The target is a CARD domain-containing protein from Cyprinoidei.

Target sequence: MQSTNSEYGTPYLTNLKHLLFQSETEFVNTHRDKLIERVSSVMAIADSLKSKDMINGEMYSKVHAAEPREEKMRLLLDALDSGGAAVKAEFCRLLKEKERYLVNELGPHL

Starting nanobody, numbered sequentially along the chain: QVQLQESGGGLVQAGGSLRLSCAASERISGDVSMGWYRQAPGKEREFVATIYIDGDTFYADSVKGRFTISRDNAKNTVYLQMNSLKPEDTAVYYCAALVRRGDSFGDYWGQGTQVTVSS

In silico complex, binder last:
């Protein structure tokens, strides 16, 4: 059961969402510190999430304004936590695309 | 309340093709993506393909190159073109829409359509 990204506990609809995005959620949570340290494509990822309406404009603006890149990544991860499992899944897809070497190093099963 | 209705399932020989449709009863406010999932007997429901509001698509590895998802926004309909079907594709196929609700997400699900691929 995900904390803020579930629909109020264990409803029948949230079970399927939990099943589909479990590995991506685990990846993000397990590797948070490494993602903060090493993701270079932070704004490219944030731009894509914004275009898909997966982060709101306020959070996007905070990520855009932050310095250094590590702080941008911290804020982006906070936005993922607010958006829940679906947003974390899209983040992982974008990582595979833009940070292939990092994904291969941290979690080849992702 | 939005209703999703799948159609286009049926029996087909291996190597054949089917096109699934998923019609929403009205435009879904706040939708982020629409997609297809499937469930074979005794197995967990698994992801097949999704199309995002910005037009991006994403496919499970097992269907890449054989399945194509597309969307007709004027008709509130999403399609799954399934080519080169294999017996392993046999399942009930569900349409789902992922919808943003404030800081969280919710979903709508159809009732499913059976696809059976005979060898």
């Amino acid at each position: 059961m995900q904390s803020t990204n579930s629909e109020y506990g264990t409803p029948y609809l949230t079970n399927l969402k939990h099943l589909l995005f479990q590995s991506e959620t685990e990846f993000v949570n397990t590797h948070r510190d490494k993602l903060i340290e090493r993701v270079s494509s932070v704004m490219a990822i944030a731009d894509s999430l914004k275009s898909k309406d997966m982060i709101n404009g306020e959070m996007y603006s905070k990520v855009h304004a932050a310095e250094p890149r590590e702080e941008k990544m911290r804020l982006l991860l906070d936005a993922l936590d607010s958006g829940g499992a679906a947003v974390k899944a899209e983040f992982c897809r974008l990582l595979k695309e833009k940070e292939r070497y990092l994904v291969n190093e941290l979690g080849p099963h992702l | 309340q939005v209703q999703l209705q799948e159609s286009g399932g049926g029996l087909v020989q291996a190597g054949g093709s089917l096109r699934l449709s998923c019609a929403a009863s009205e435009r879904i406010s706040g939708d982020v993506s629409m997609g297809w999932y499937r469930q074979a007997p005794g197995k967990e429901r698994e992801f097949v393909a999704t199309i995002y509001i910005d037009g991006d698509t994403f496919y499970a590895d097992s269907v890449k190159g054989r399945f194509t998802i597309s969307r007709d926004n004027a008709k509130n309909t999403v399609y799954l073109q399934m080519n080169s079907l294999k017996p392993e594709d046999t399942a009930v196929y569900y349409c789902a829409a992922l919808v943003r609700r404030g800081d969280s997400f919710g979903d709508y699900w159809g009732q499913g359509t059976q696809v059976t691929v005979s060898s």

All structures and changes in binding described here are computational predictions, unconfirmed by measurement.

The first candidate carries two swaps in the binder's CDR3, R to Q at position 101 and F to T at position 105, and it ranks worse than the starting design. One removes a positive charge and the other an aromatic ring. Neither design can be placed reliably on the target, so contacts cannot explain the difference. The starting design remains the parent, the best design so far, from which the next candidate is made.

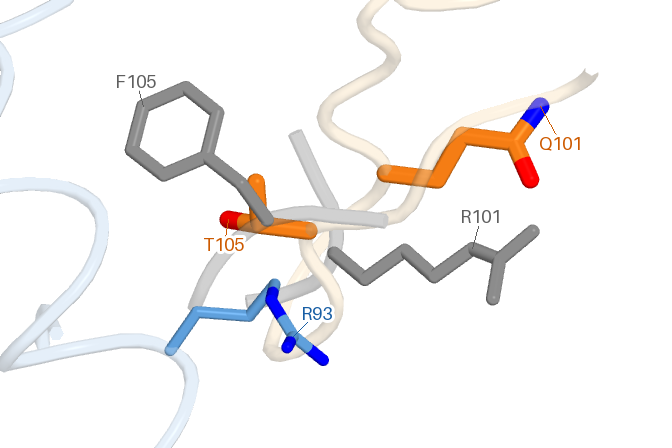
R to Q at position 101 and F to T at position 105 near target R93, with the old binder laid onto the new pose, old side chains in gray, new ones in orange and target residues in blue. Each close-up shows one of several predicted models, with close polar atoms joined by dashes; the discussion ignores those that don't recur across predictions.

Swapping D to V at position 107, also in CDR3, increases predicted affinity. The model now settles on a defined complex, in which the valine rests against F21 on a target helix. A small branched hydrocarbon suits an aromatic surface, whereas a carboxylate would lose water there without gaining a polar partner, and this probably accounts for the gain. The candidate becomes the parent.

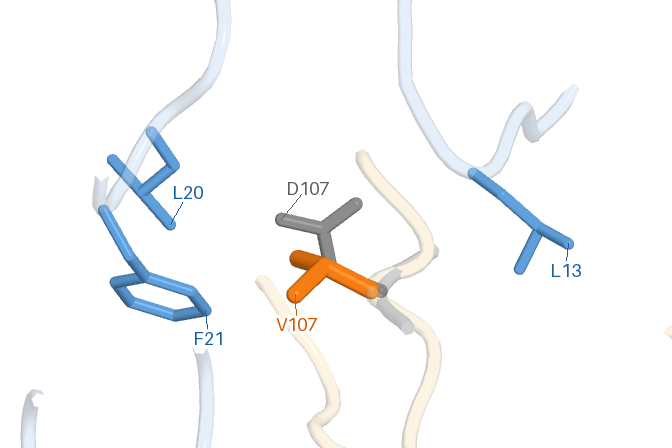
D to V at position 107 beside target L13, L20 and F21, with the old binder laid onto the new pose.

With D to T at position 31 in CDR1 and Y to F at position 52 in CDR2, the next candidate is predicted to bind worse. In the parent, D31 has no lasting contact, while Y52 lies against target K52, M54 and E90 and hydrogen bonds to E90. Phenylalanine keeps the ring but lacks the hydroxyl needed for that bond. This is the likelier cause, although the swaps are not separated and the candidate's placement is uncertain.

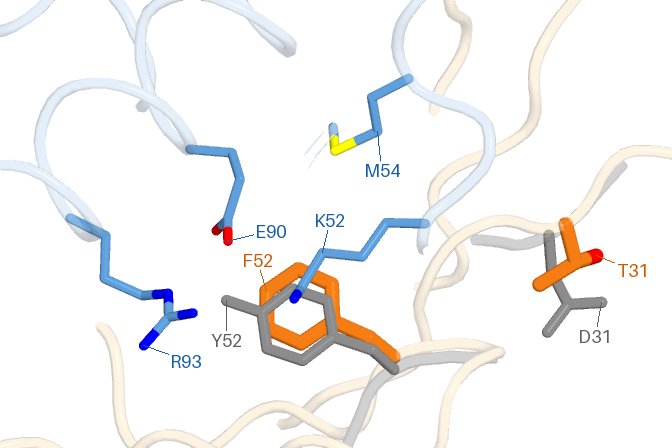
Y to F at position 52 and D to T at position 31, with target K52, M54, E90 and R93.

Two adjacent CDR2 swaps, Y to Q at position 52 and I to Q at position 53, give a far poorer predicted binder. Both original residues press against target K52, whose long side chain offers a nonpolar surface as well as a charge. Glutamine can form hydrogen bonds, but it is flexible and polar, and presumably replaces neither the ring nor the branched hydrocarbon. No dependable binding mode emerges.

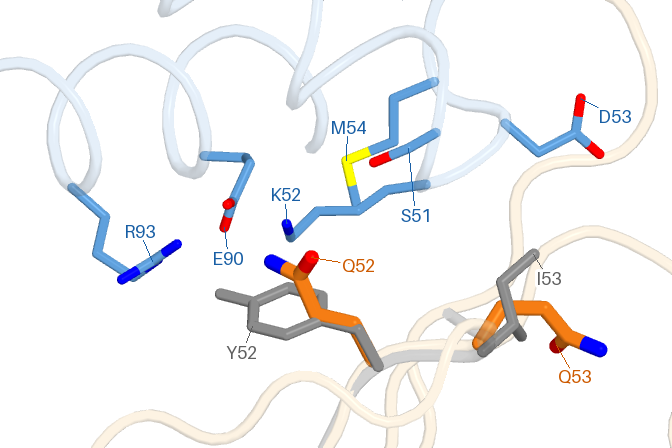
Y to Q at position 52 and I to Q at position 53, laid onto the parent's pose near target K52, M54 and E90.

Predicted affinity decreases sharply with D to S at position 54 in CDR2 and D to N at position 103 in CDR3. The parent's D54 hydrogen bonds to target S51 and forms a salt bridge with target K52, whereas its D103 only grazes target S82 and G83. Both swaps remove a negative charge, and the complex becomes poorly defined. Serine cannot supply the salt bridge, which makes position 54 the stronger suspect.

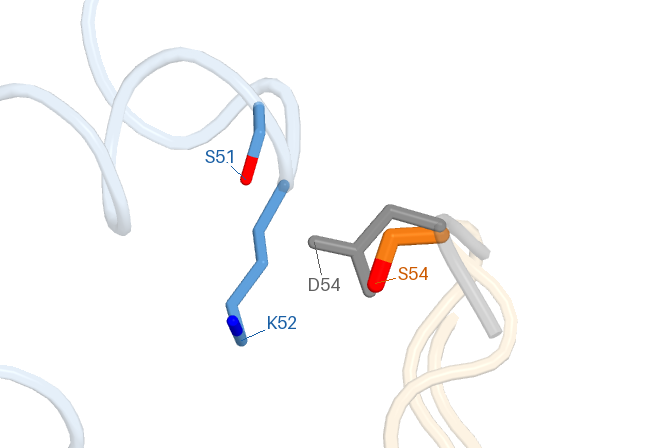
D to S at position 54, laid onto the parent's pose beside target S51 and K52.

A single CDR3 swap, F to Y at position 105, ranks far worse. The parent's phenylalanine sits against two nonpolar target residues, M54 in a loop and V87 in a helix. Tyrosine adds only a hydroxyl, yet the model can no longer position the binder with confidence. The site plausibly has no room for the extra oxygen, or no partner to compensate for burying it.

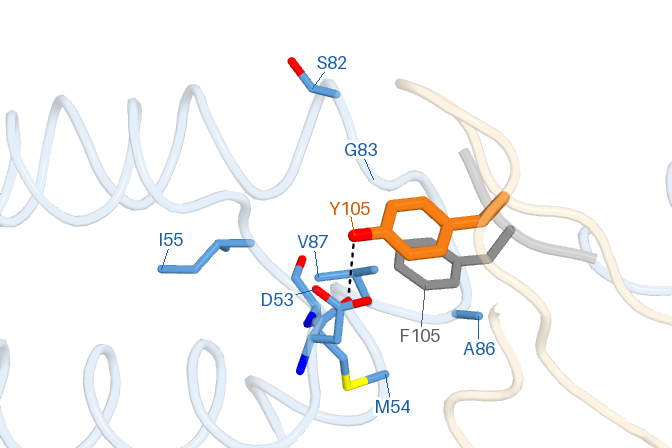
F to Y at position 105, among target residues including M54, A86 and V87.

The candidate combining Y to A at position 52 with D to Y at position 56 is predicted to bind much worse. In the parent, both CDR2 residues touch target K52, and D56 forms a salt bridge with it. Alanine gives up the ring and the hydrogen bond to target E90, while the new tyrosine removes a charge. A ring elsewhere in the loop apparently cannot make up for these losses, though there is no trustworthy structure to inspect.

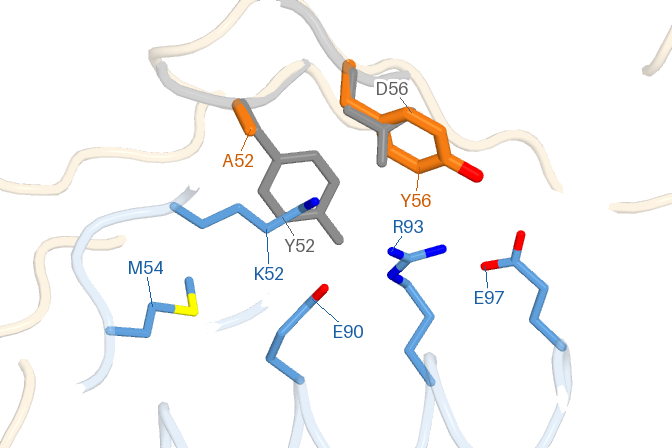
Y to A at position 52 and D to Y at position 56, laid onto the parent's pose near target K52, E90 and R93.

Pairing D to L at position 54 with R to Y at position 100 produces a far poorer predicted binder. The parent matches two neighboring target charges: its D54 in CDR2 pairs with target K52, and its R100 in CDR3 with target D53. Leucine and tyrosine are neutral and can preserve neither salt bridge. That loss could explain why the binder's orientation becomes uncertain, but the share of each swap is unknown.

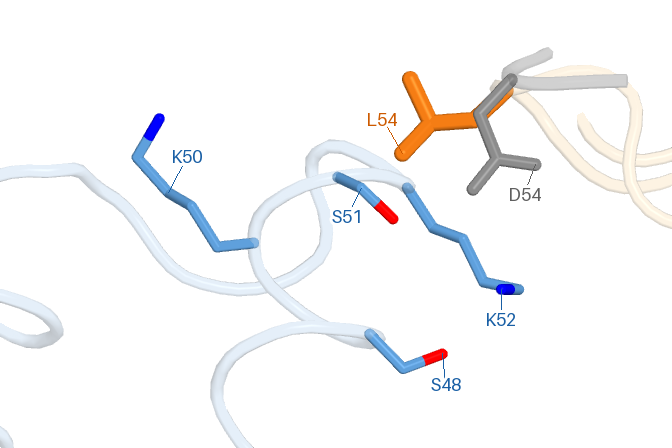
D to L at position 54, laid onto the parent's pose near target S48, K50, S51 and K52.

On its own, Y to T at position 52 greatly decreases predicted affinity. Threonine retains a hydroxyl but holds it close to the backbone, probably too far from target E90, and offers much less surface to target K52 and M54. Its contacts cannot be assigned reliably, but this single swap shows that the prediction depends on the binder's Y52.

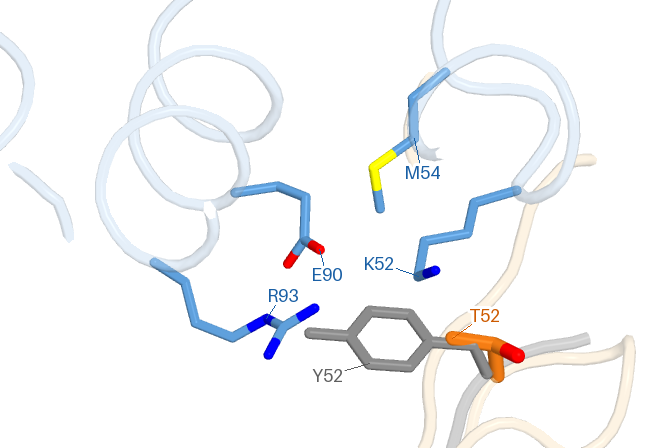
Y to T at position 52, laid onto the parent's pose with target K52, M54, E90 and R93.

Two conservative CDR3 swaps, R to K at position 100 and D to N at position 103, rank far worse than the parent. Lysine keeps the positive charge, but may not reproduce the reach and flat guanidinium group with which R100 meets target D53. The parent's D103 makes only glancing contact with target S82 and G83, though its charge could help shape the loop. Without a settled complex, either swap may be responsible.

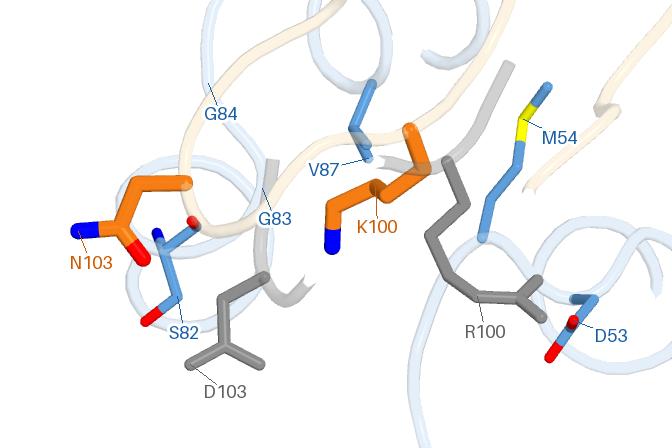
R to K at position 100 and D to N at position 103, laid onto the parent's pose near target D53, S82 and G83.

When Y to W at position 52 accompanies D to N at position 54, the candidate is predicted to bind far worse. Tryptophan is aromatic, but it is bulkier and lacks the hydroxyl that bonds to target E90. Asparagine has nearly the shape of aspartate, without the charge that attracts target K52. The candidate's placement is doubtful, suggesting that resemblance is insufficient at one or both positions.

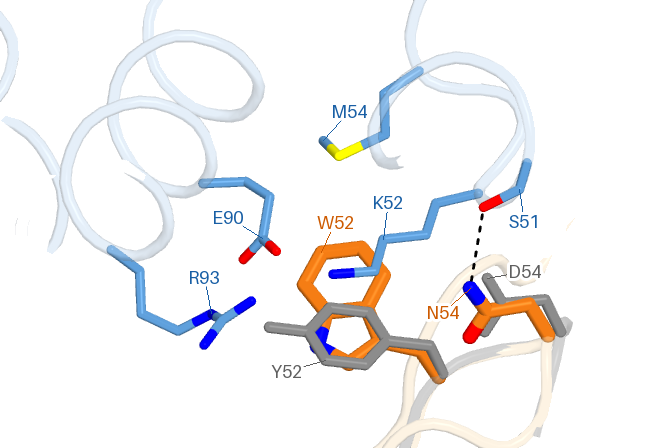
Y to W at position 52 and D to N at position 54, with target S51, K52, M54, E90 and R93.

The swap Y to L at position 52 yields a much poorer predicted binder. Leucine could in principle cover part of target M54, but it has no flat ring and cannot hydrogen bond to target E90. No clear binding mode remains, so hydrophobicity alone seems inadequate here.

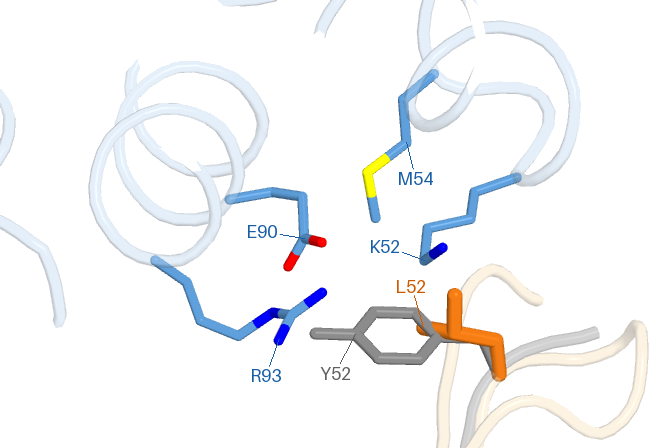
Y to L at position 52, laid onto the parent's pose with target K52, M54, E90 and R93.

With Y to K at position 52, predicted affinity decreases steeply. A lysine might pair with target E90, but in the parent's arrangement it would also lie near the target's own positive K52 and R93. Repulsion and the loss of ring packing are both plausible, although the model finds no convincing position for this binder.

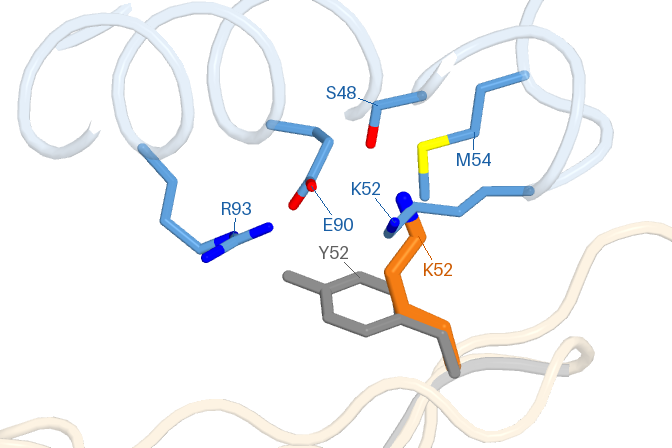
Y to K at binder position 52, laid onto the parent's pose near target K52, M54, E90 and R93.

Combining D to S at position 54 with D to T at position 103 ranks far worse. As before, serine removes the charge that pairs with target K52, and the complex is unresolved. Threonine and asparagine at position 103 thus give similar results in this company. That fits a cost from the shared serine, without excluding a need for the binder's D103.

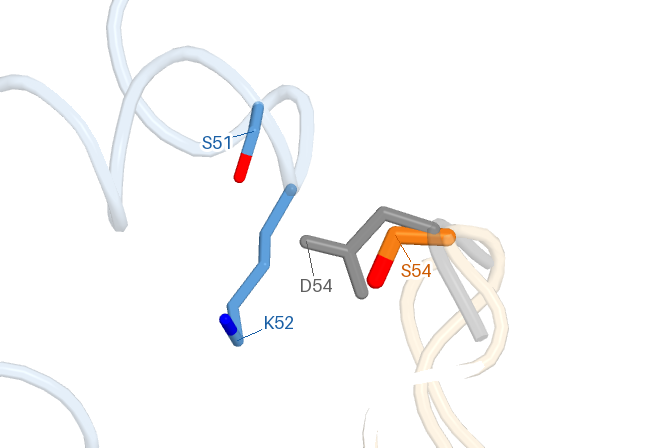
D to S at position 54 next to target S51 and K52, with the candidate laid onto the parent's pose.

A candidate bearing I to S at position 53 and F to Y at position 58, both in CDR2, is predicted to bind much worse. The parent's I53 leans on target K52 and its F58 on target R93. Serine removes most of the nonpolar surface at the first site, while tyrosine preserves the ring at the second. Lost packing against the lysine is a reasonable explanation, but the new contacts are uncertain.

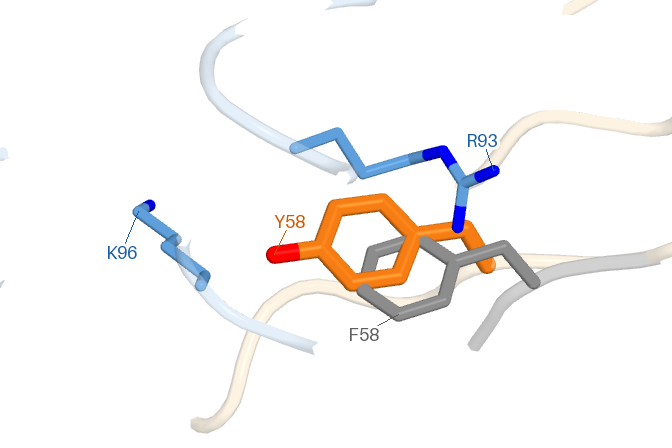
F to Y at position 58, with target R93 and K96.

Joining F to Y at position 58 with G to V at position 106 in CDR3 gives a better predicted binder. Y58 lies against target R93, as the phenylalanine did, and V106 makes no persistent contact. The binder shifts on the target, however, and its Y52 now hydrogen bonds to both E90 and R93 while no longer resting on M54. Valine may restrict a loop that glycine left flexible, though neither swap can be credited alone. Since Y58 is tolerated here, the preceding loss more probably comes from serine at position 53. Both swaps pass into the new parent.

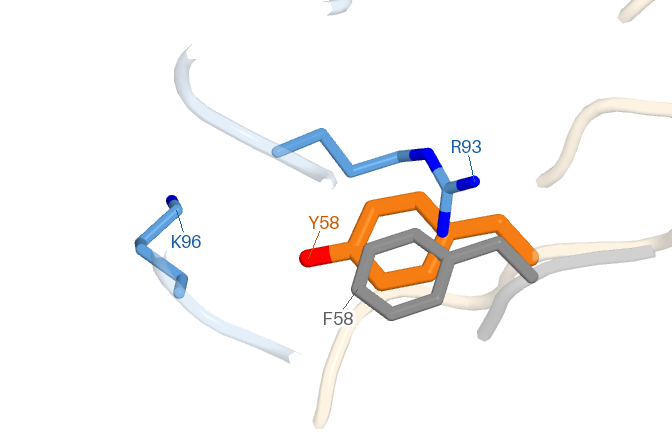
F to Y at position 58, beside target R93 and K96.

Against this parent, Y to L at position 52 together with L to I at position 98 in CDR3 ranks far worse. Leucine at position 52 cannot form either hydrogen bond to target E90 and R93. The parent's L98 touches target A86, and isoleucine, which branches nearer the backbone, may fit differently. The candidate has no reliable placement, and the earlier single swap to leucine suggests that losing Y52 would suffice.

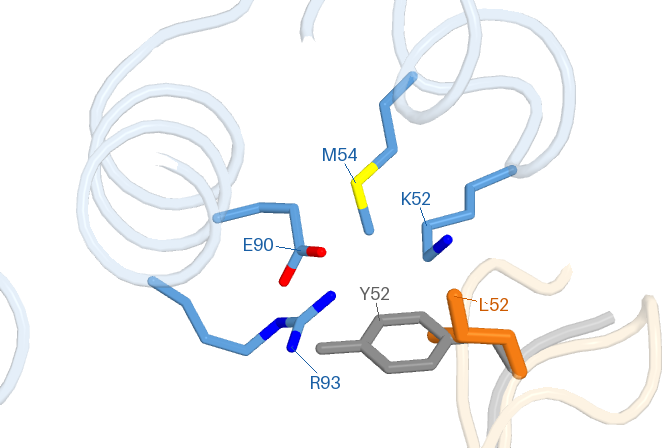
Y to L at position 52 near target K52, M54, E90 and R93, with the candidate laid onto the parent's pose.

With D to T at position 31 in CDR1 and Y to D at position 108 in CDR3, predicted affinity increases greatly. Neither position holds a steady contact with the target before or after, so the contacts do not explain the gain. The pair relocates a negative charge and removes an aromatic side chain, which might alter loop conformation or longer-range electrostatics. Both swaps are kept.

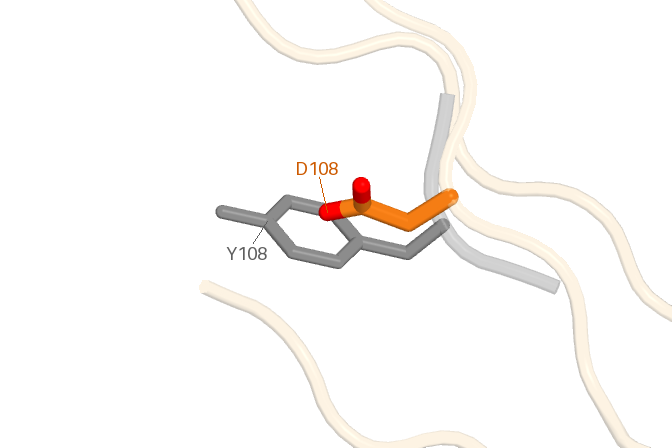
Y to D at position 108, with no target residue close enough to be drawn.

This candidate is the best of the series and ranks far better than the start, with a confidently modelled interface. It differs from the starting nanobody by T31, Y58, V106, V107 and D108.

Final sequence: QVQLQESGGGLVQAGGSLRLSCAASERISGTVSMGWYRQAPGKEREFVATIYIDGDTYYADSVKGRFTISRDNAKNTVYLQMNSLKPEDTAVYYCAALVRRGDSFVVDWGQGTQVTVSS

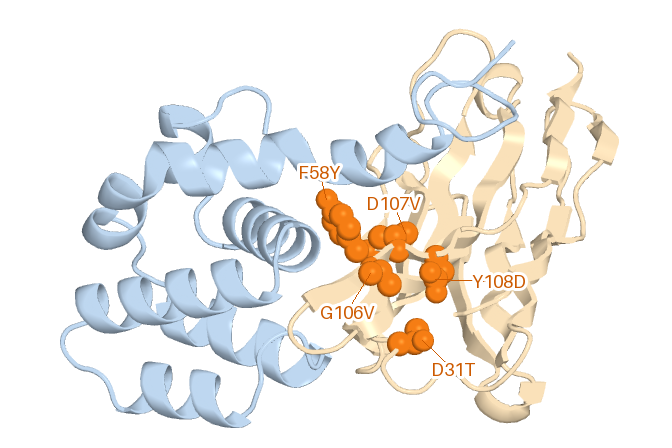
The whole final complex, with the target in pale blue, the binder in pale orange and side chains that differ from the start as orange spheres.

Against this target, the predictions favor a binder that combines matched charges with close nonpolar packing. In CDR2, they prefer tyrosine at position 52, with its ring against target K52 and hydrogen bonds to target E90 and R93. Acidic side chains at positions 54 and 56 pair with target K52, the former also bonding to S51 and the latter pairing with R93. A nonpolar residue at position 53 meets target K52 and D53, an aromatic ring at position 58 covers target R93, and arginine at position 100 pairs with target D53. Apart from position 52, these preferences rest on modelled contacts and paired swaps.

For the target's nonpolar surfaces, the predictions favor phenylalanine at position 105 against M54 and V87, and valine at position 107 against F21, each supported by a single swap. Binder L98 on target A86, binder V32 on target D53 and M54, and the framework's Y37 and W109 on target L20 complete the modelled interface. The changes to avoid are replacing the binder's Y52, neutralizing its salt bridges, adding a hydroxyl at position 105 and placing an acid at position 107. Positions without steady contacts also deserve attention, since the swaps at 31 and 108 together bring a large predicted gain.